# Substitutions in a minibinder against a Rotaria HTH psq-type domain

The target was an HTH psq-type domain-containing protein from unclassified Rotaria, and the sequence used may be just one domain of it.

Target sequence: MASRHELTLQEKIQLIYDNKDGNGLSQRRLAEKYNISLGSVSNIVKRKTEYLNHYETNQNQNVKRK

Starting minibinder, 93 residues: SMFAEEIRELEEAFRRVAERYTPKNAKAFVRISMRVIRRLKEILKDDDSPKAKKLRRDLQELLDFLEENRNDLDEDTLRMFKNDILEIMEEIQ

The site was mostly helical. It included target Gln27, Arg28 and Arg29, a stretch from Leu38 to Lys48, and loop residues such as Asp21 and Gly22. The binder faced it with helices 3 and 4 and the loop between them.

All structures and binding effects here were computed, not measured in a laboratory. At each step, a script made one or two substitutions in the running best.

## Step 1: D84G and E91L

In binder helix 4, Asp84 hydrogen-bonded to target Gln27 and the backbone of Gln27 and Arg28, while Glu91 formed a salt bridge with Arg28. The model output for D84G with E91L was severely impaired binding. No reliable pose emerged. Removing two acids beside an arginine probably hurt, though their effects could not be separated.

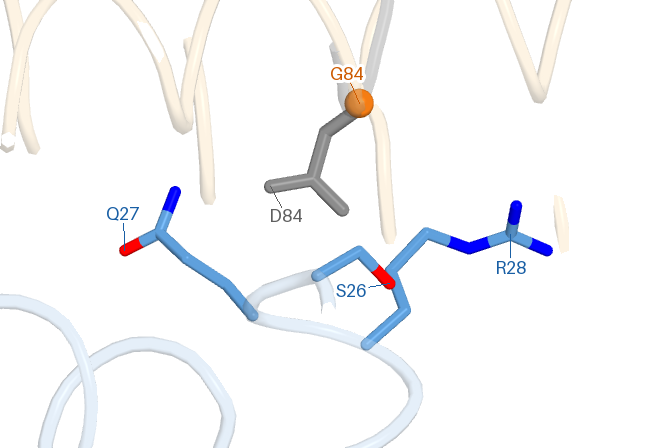
D84G laid onto the earlier pose, with the old side chain gray, the new residue orange, and target Ser26, Gln27 and Arg28 blue. Only one of the repeated predictions is pictured each time, with dashes for its possible hydrogen bonds; only those that persist from model to model count as bonds in the text.

## Step 2: E87R

Binder Glu87, in helix 4, formed salt bridges with target Arg28 and Arg29. Adding E87R was expected to make binding much weaker. The variant could not be placed with confidence, plausibly because the new arginine repelled those of the target.

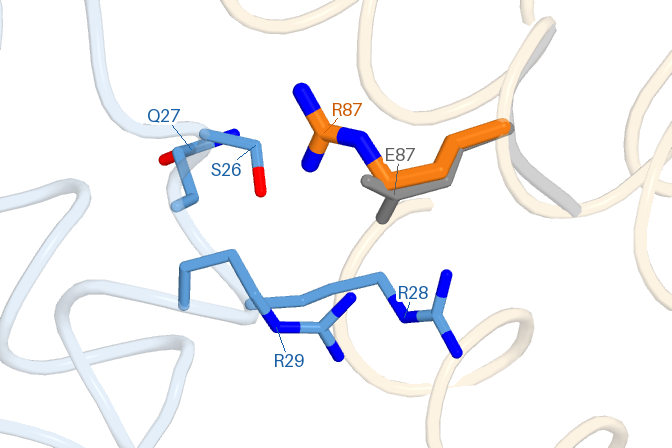
E87R laid onto the earlier pose, near target Arg28 and Arg29.

## Step 3: D58W

From binder helix 3, Asp58 paired with target Arg28 and rested against Leu38. Computationally, the binder carrying D58W bound far less favorably than the running best. Its pose was uncertain, but lost charge pairing and added bulk were both likely causes.

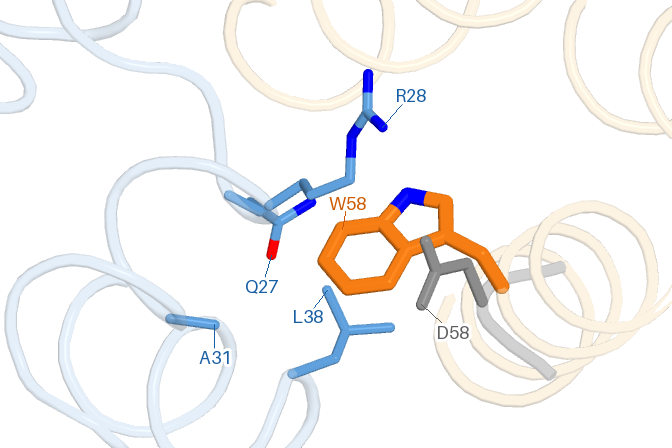
D58W with target Gln27, Arg28, Ala31 and Leu38.

## Step 4: F81M

Binder Phe81, in helix 4, lay against target Gln27. Computed against the running best, F81M came out negative for binding. Methionine only grazed Gln27, and binder Asn69 lost its hydrogen bond to target Lys46. The rigid ring may have filled this space better than a flexible chain.

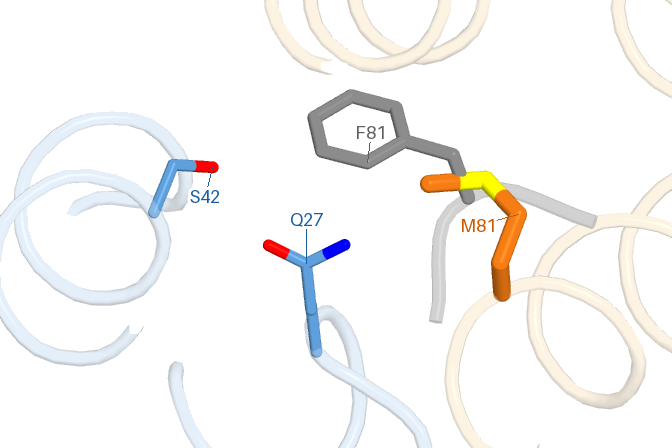
F81M with target Gln27 and Ser42.

## Step 5: D84K

This substitution replaced the binder aspartate that hydrogen-bonded to target Gln27 and the Arg28 backbone. The D84K variant showed far poorer predicted binding. No dependable pose was found. Lysine's side chain cannot accept hydrogen bonds, and its positive charge probably sat badly beside Arg28.

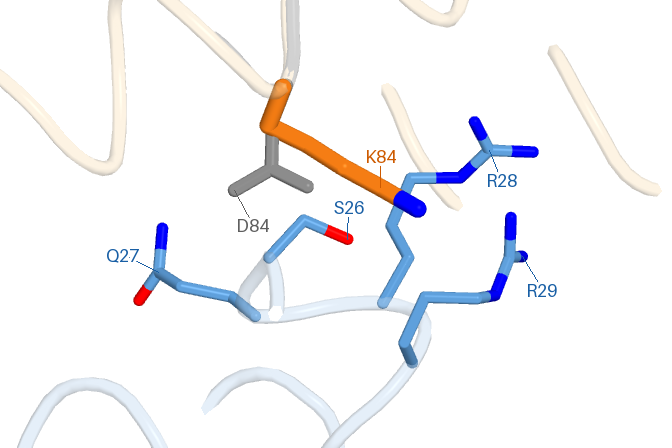
D84K laid onto the earlier pose, near target Gln27, Arg28 and Arg29.

## Step 6: E61Y

Binder Glu61, in helix 3, touched target Leu38 and hydrogen-bonded to the backbone of Leu38 and Gly39. For E61Y, the model reported impaired binding. Tyrosine kept the Leu38 contact without the hydrogen bonds, and binder Phe65 lost contact with target Lys46. A large ring may have fitted awkwardly so near the target backbone.

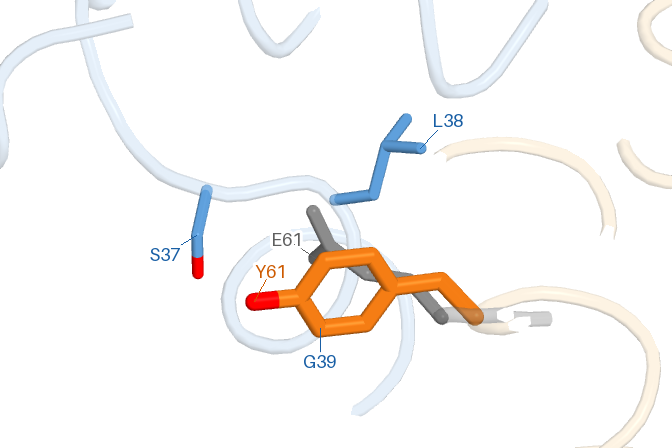
E61Y with target Ser37, Leu38 and Gly39.

## Step 7: L73W and E91W

Binder Leu73, in the loop, had no consistent target contact, whereas Glu91 paired with target Arg28. Adding L73W and E91W was predicted to weaken binding greatly. With no trustworthy pose, the cause stayed open: it could have been the lost salt bridge or the bulk of either tryptophan.

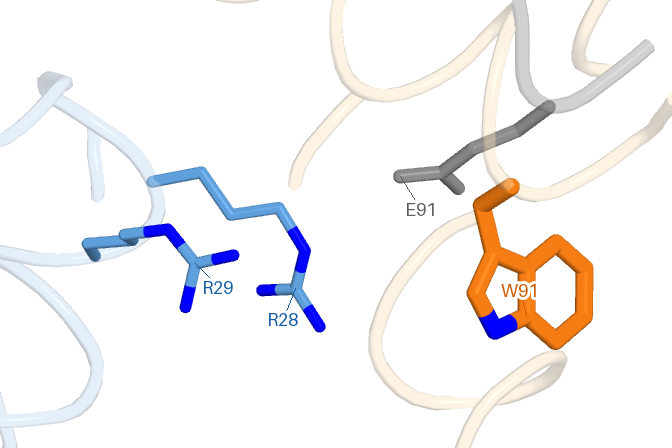
E91W with target Arg28 and Arg29.

## Step 8: D58T and D84Y

Binder Asp58 formed a salt bridge with target Arg28, and Asp84 hydrogen-bonded at Gln27 and Arg28. In the calculation, the binder carrying D58T and D84Y bound much less favorably than the running best. Its placement was unresolved. Taking both acids away from Arg28 was a likely cause, with neither isolated.

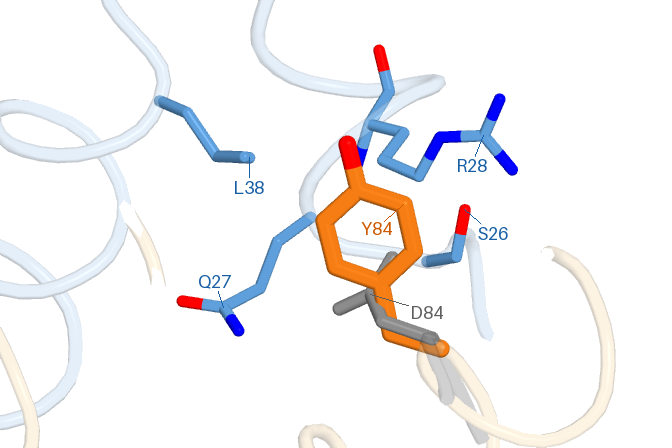
D84Y laid onto the earlier pose, near target Gln27, Arg28 and Leu38.

## Step 9: T77D

Binder Thr77, in helix 4, only brushed target Val45 and Lys46. Against the running best, still the starting design, the computed outcome of T77D was positive for binding.

Asp77 itself scarcely reached Lys46. Binder Asn69 lost its hydrogen bond to that lysine, and Phe81 and Asp84 stopped packing against target Gln27. These contacts did not explain the gain, although longer-range attraction to the target's lysines may have contributed. T77D was carried forward.

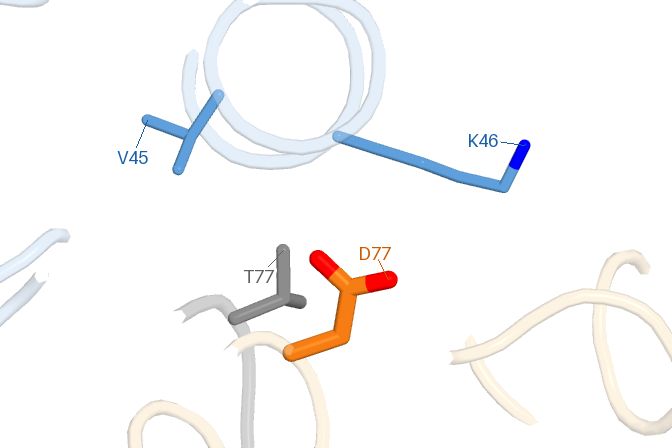
T77D with target Val45 and Lys46.

## Step 10: D84N

Binder Asp84 now hydrogen-bonded to target Gln27 and leaned on Arg28. The D84N variant showed essentially unchanged binding in the model. Asparagine kept the hydrogen bond, and binder Asp77 gained a salt bridge with target Lys46. A neutral side chain of similar shape apparently sufficed in this setting, but the running best kept Asp84.

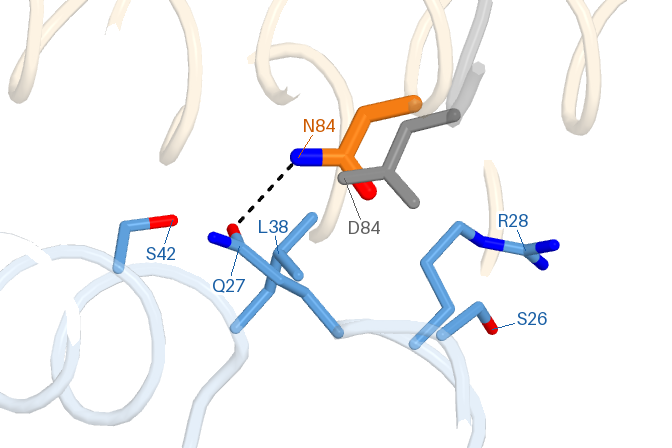
D84N with target Ser26, Gln27 and Arg28.

## Step 11: D76E

Binder Asp76, in helix 4, made only glancing contact with target Lys48 in the running best. The model output for D76E was improved binding. Glutamate formed a salt bridge with Lys48, and binder Met80 gained contact with target Gly22. The extra methylene probably supplied useful reach, even though it brought the acid close to the like charge of target Asp21. D76E joined T77D.

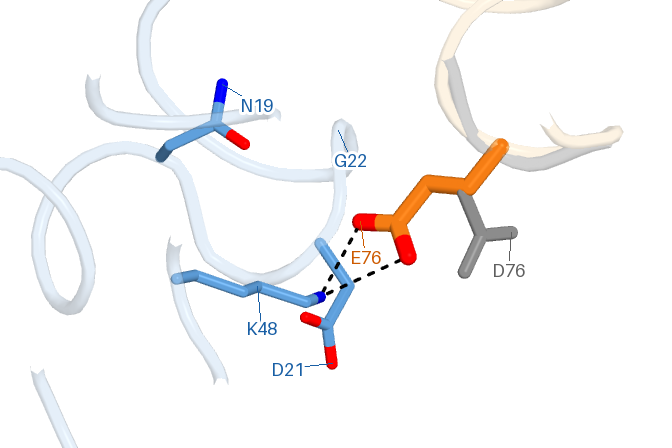
D76E with target Asn19, Asp21, Gly22 and Lys48.

## Step 12: F65H and R79S

Binder Phe65, in helix 3, lay across target Ser42, Asn43 and Lys46, while Arg79, in helix 4, hydrogen-bonded to the backbone of target Asp21. Adding F65H and R79S was expected to make binding far weaker. Histidine touched target Gly39 and hydrogen-bonded to Ser42 but left Asn43 and Lys46, and Ser79 had no lasting contact. Either the reduced packing or the lost backbone bond could have been responsible.

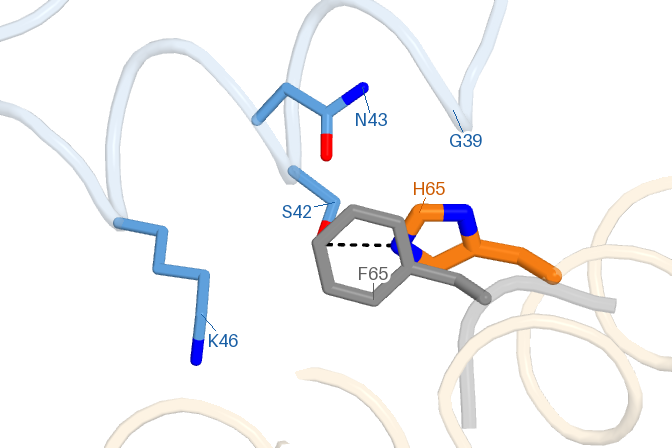
F65H with target Gly39, Ser42, Asn43 and Lys46.

## Step 13: E61I

Binder Glu61 still hydrogen-bonded to the backbone of target Leu38 and Gly39. Computationally, the binder carrying E61I bound unfavorably compared with the running best. Isoleucine retained only the packing against Leu38, and binder Lys54 lost a salt bridge with target Glu32. As with tyrosine, a bulky replacement may have suited this spot poorly.

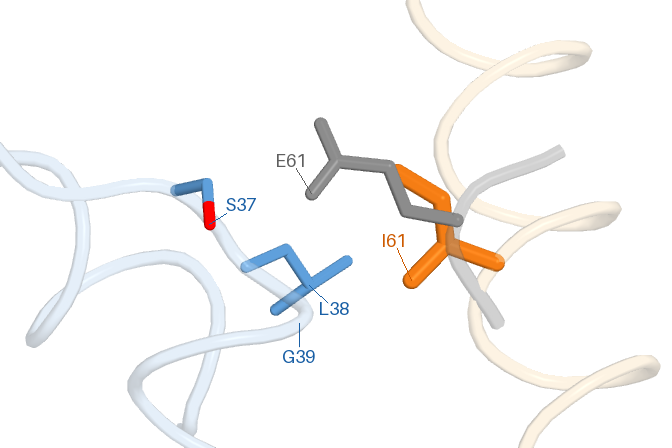
E61I with target Ser37, Leu38 and Gly39.

## Step 14: E5G and L62I

Binder Glu5, in helix 1, had no regular target contact, and Leu62, in helix 3, packed against target Leu38. Computed against the running best, E5G with L62I was positive for binding.

Gly5 remained off the interface and Ile62 stayed on Leu38. Binder Met80 traded target Gly22 for Asn19 and Asp21, and Phe81 gained contact with target Ser42. Isoleucine's different branching may have adjusted the packing, but neither substitution was tested alone. Both were carried forward.

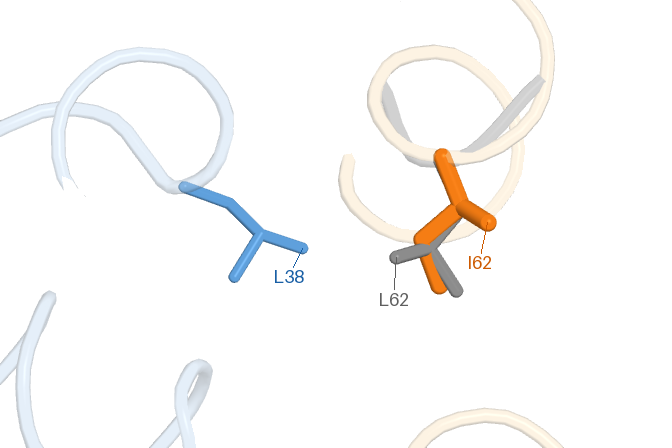
L62I with target Leu38.

## Step 15: E61A

In the updated running best, binder Glu61 retained its hydrogen bonds to the backbone of target Leu38 and Gly39. The E61A variant showed about the same predicted binding. Alanine touched Leu38 without those bonds, suggesting that tyrosine and isoleucine had suffered more from size or shape than from lost hydrogen bonding, although the backgrounds differed. Glu61 stayed.

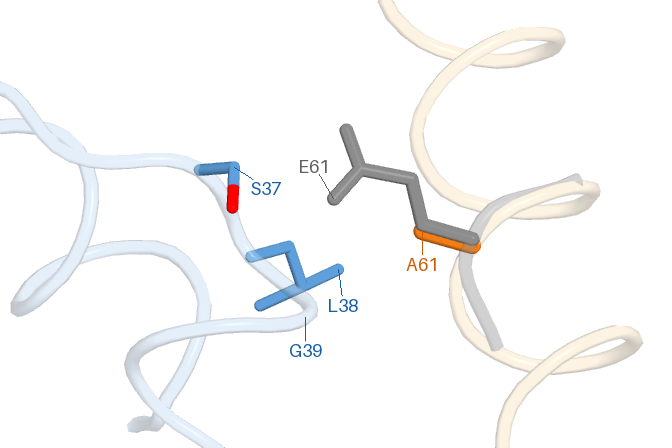
E61A with target Ser37, Leu38 and Gly39.

## Step 16: I88Q

Binder Ile88, in helix 4, sat against target Arg28. For I88Q, the model returned severely impaired binding and no convincing pose. Arginine has a hydrocarbon stem as well as a charged tip, and a polar glutamine probably supported it less well than isoleucine did.

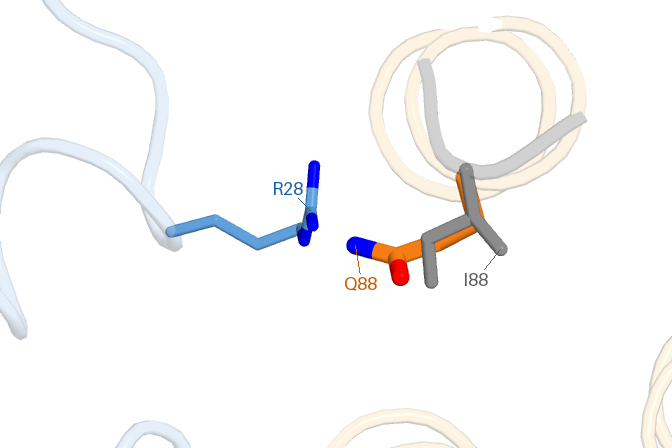
I88Q laid onto the earlier pose, near target Arg28.

## Step 17: L73F and D84N

Binder Leu73 lightly touched target Lys46, while Asp84 hydrogen-bonded to Gln27 and contacted Arg28. Adding L73F and D84N was predicted to make binding much weaker. Phe73 still only skimmed Lys46 and Asn84 kept the hydrogen bond, but binder Met80 and Phe81 lost target Asn19 and Ser42, respectively. Since D84N alone had been neutral in an earlier background, suspicion fell on L73F or the combination.

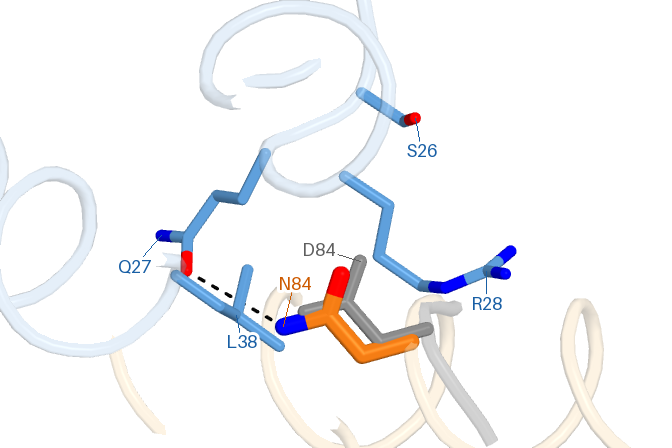
D84N with target Ser26, Gln27, Arg28 and Leu38.

## Step 18: K54H and F65N

Binder Lys54, in helix 3, paired with target Glu32 while lying near the like charges of Arg28 and Arg29. Binder Phe65 covered target Ser42, Asn43 and Lys46. As modelled, the binder carrying K54H and F65N bound far less favorably than the running best.

The pose shifted, His54 had no stable contact, and Asn65 only hydrogen-bonded to Ser42. Binder Ile62 also came off target Leu38. As in step 12, a polar bond may have been a poor exchange for phenylalanine's packing, though a second substitution again clouded the cause.

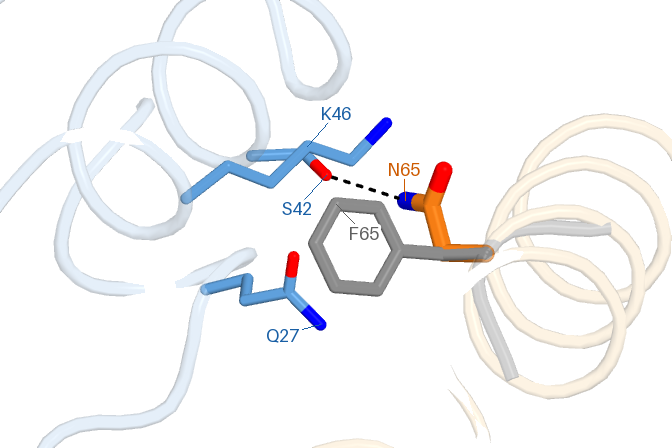
F65N with the old binder laid onto the new pose, near target Gln27, Ser42 and Lys46.

## Step 19: D84G

This time binder Asp84, which bonded to target Gln27 and rested on Arg28, became glycine with no accompanying substitution. The computed outcome against the running best was negative for binding. Glycine hardly touched Gln27, and binder Lys54 and Ile62 lost their respective salt bridge with target Glu32 and packing against Leu38. Set beside D84N, this suggested that a short hydrogen-bonding side chain mattered more here than negative charge.

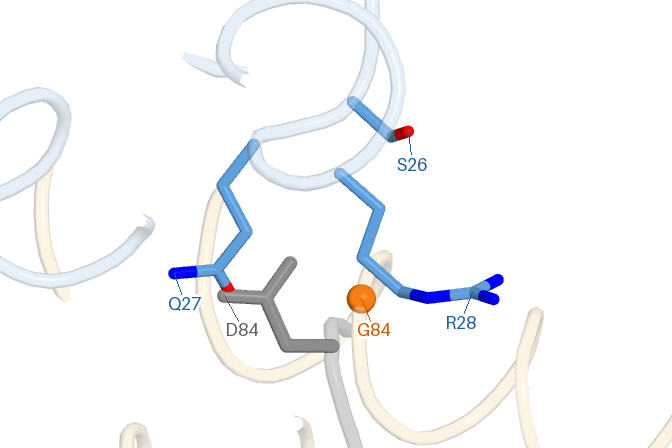
D84G with target Ser26, Gln27 and Arg28.

## The final design: E5G, L62I, D76E and T77D

The overall best came from step 14, and its predicted binding was far better than that of the starting design, with a confidently modelled interface.

Final sequence: SMFAGEIRELEEAFRRVAERYTPKNAKAFVRISMRVIRRLKEILKDDDSPKAKKLRRDLQEILDFLEENRNDLDEEDLRMFKNDILEIMEEIQ

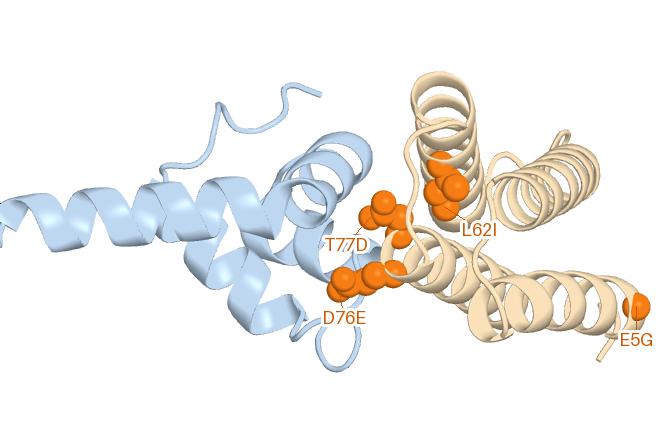
The final complex, with the target pale blue, the binder pale orange, and side chains that differ from the start as orange spheres.

## What this target wants from a binder

The predictions favored acidic side chains around target Arg28 and Arg29, supplied by binder Asp58, Glu87 and Glu91, with nonpolar Ile88 against Arg28. The case for Glu91 rested on contacts and paired substitutions. Binder position 84 did best with a short hydrogen-bonding partner for target Gln27: aspartate or, in one background, asparagine.

Near target Lys46 and Lys48, the predictions again favored acids, with aspartate at binder position 77 and the longer glutamate at 76. Between the charged patches, the preferred design used hydrophobic packing: binder Ile62 on target Leu38, Phe65 and Phe81 around target Ser42, and Met80 against target Asn19, Asp21, Gln27 and Val45. Binder position 61 accepted glutamate or alanine.

The modelled results argued against positive charge at binder positions 84 and 87, glycine at 84, bulky replacements at 58 and 61, methionine at 81 and glutamine at 88. Polar residues at 65 and aromatics at 73 also looked risky, although they were only tested alongside other substitutions.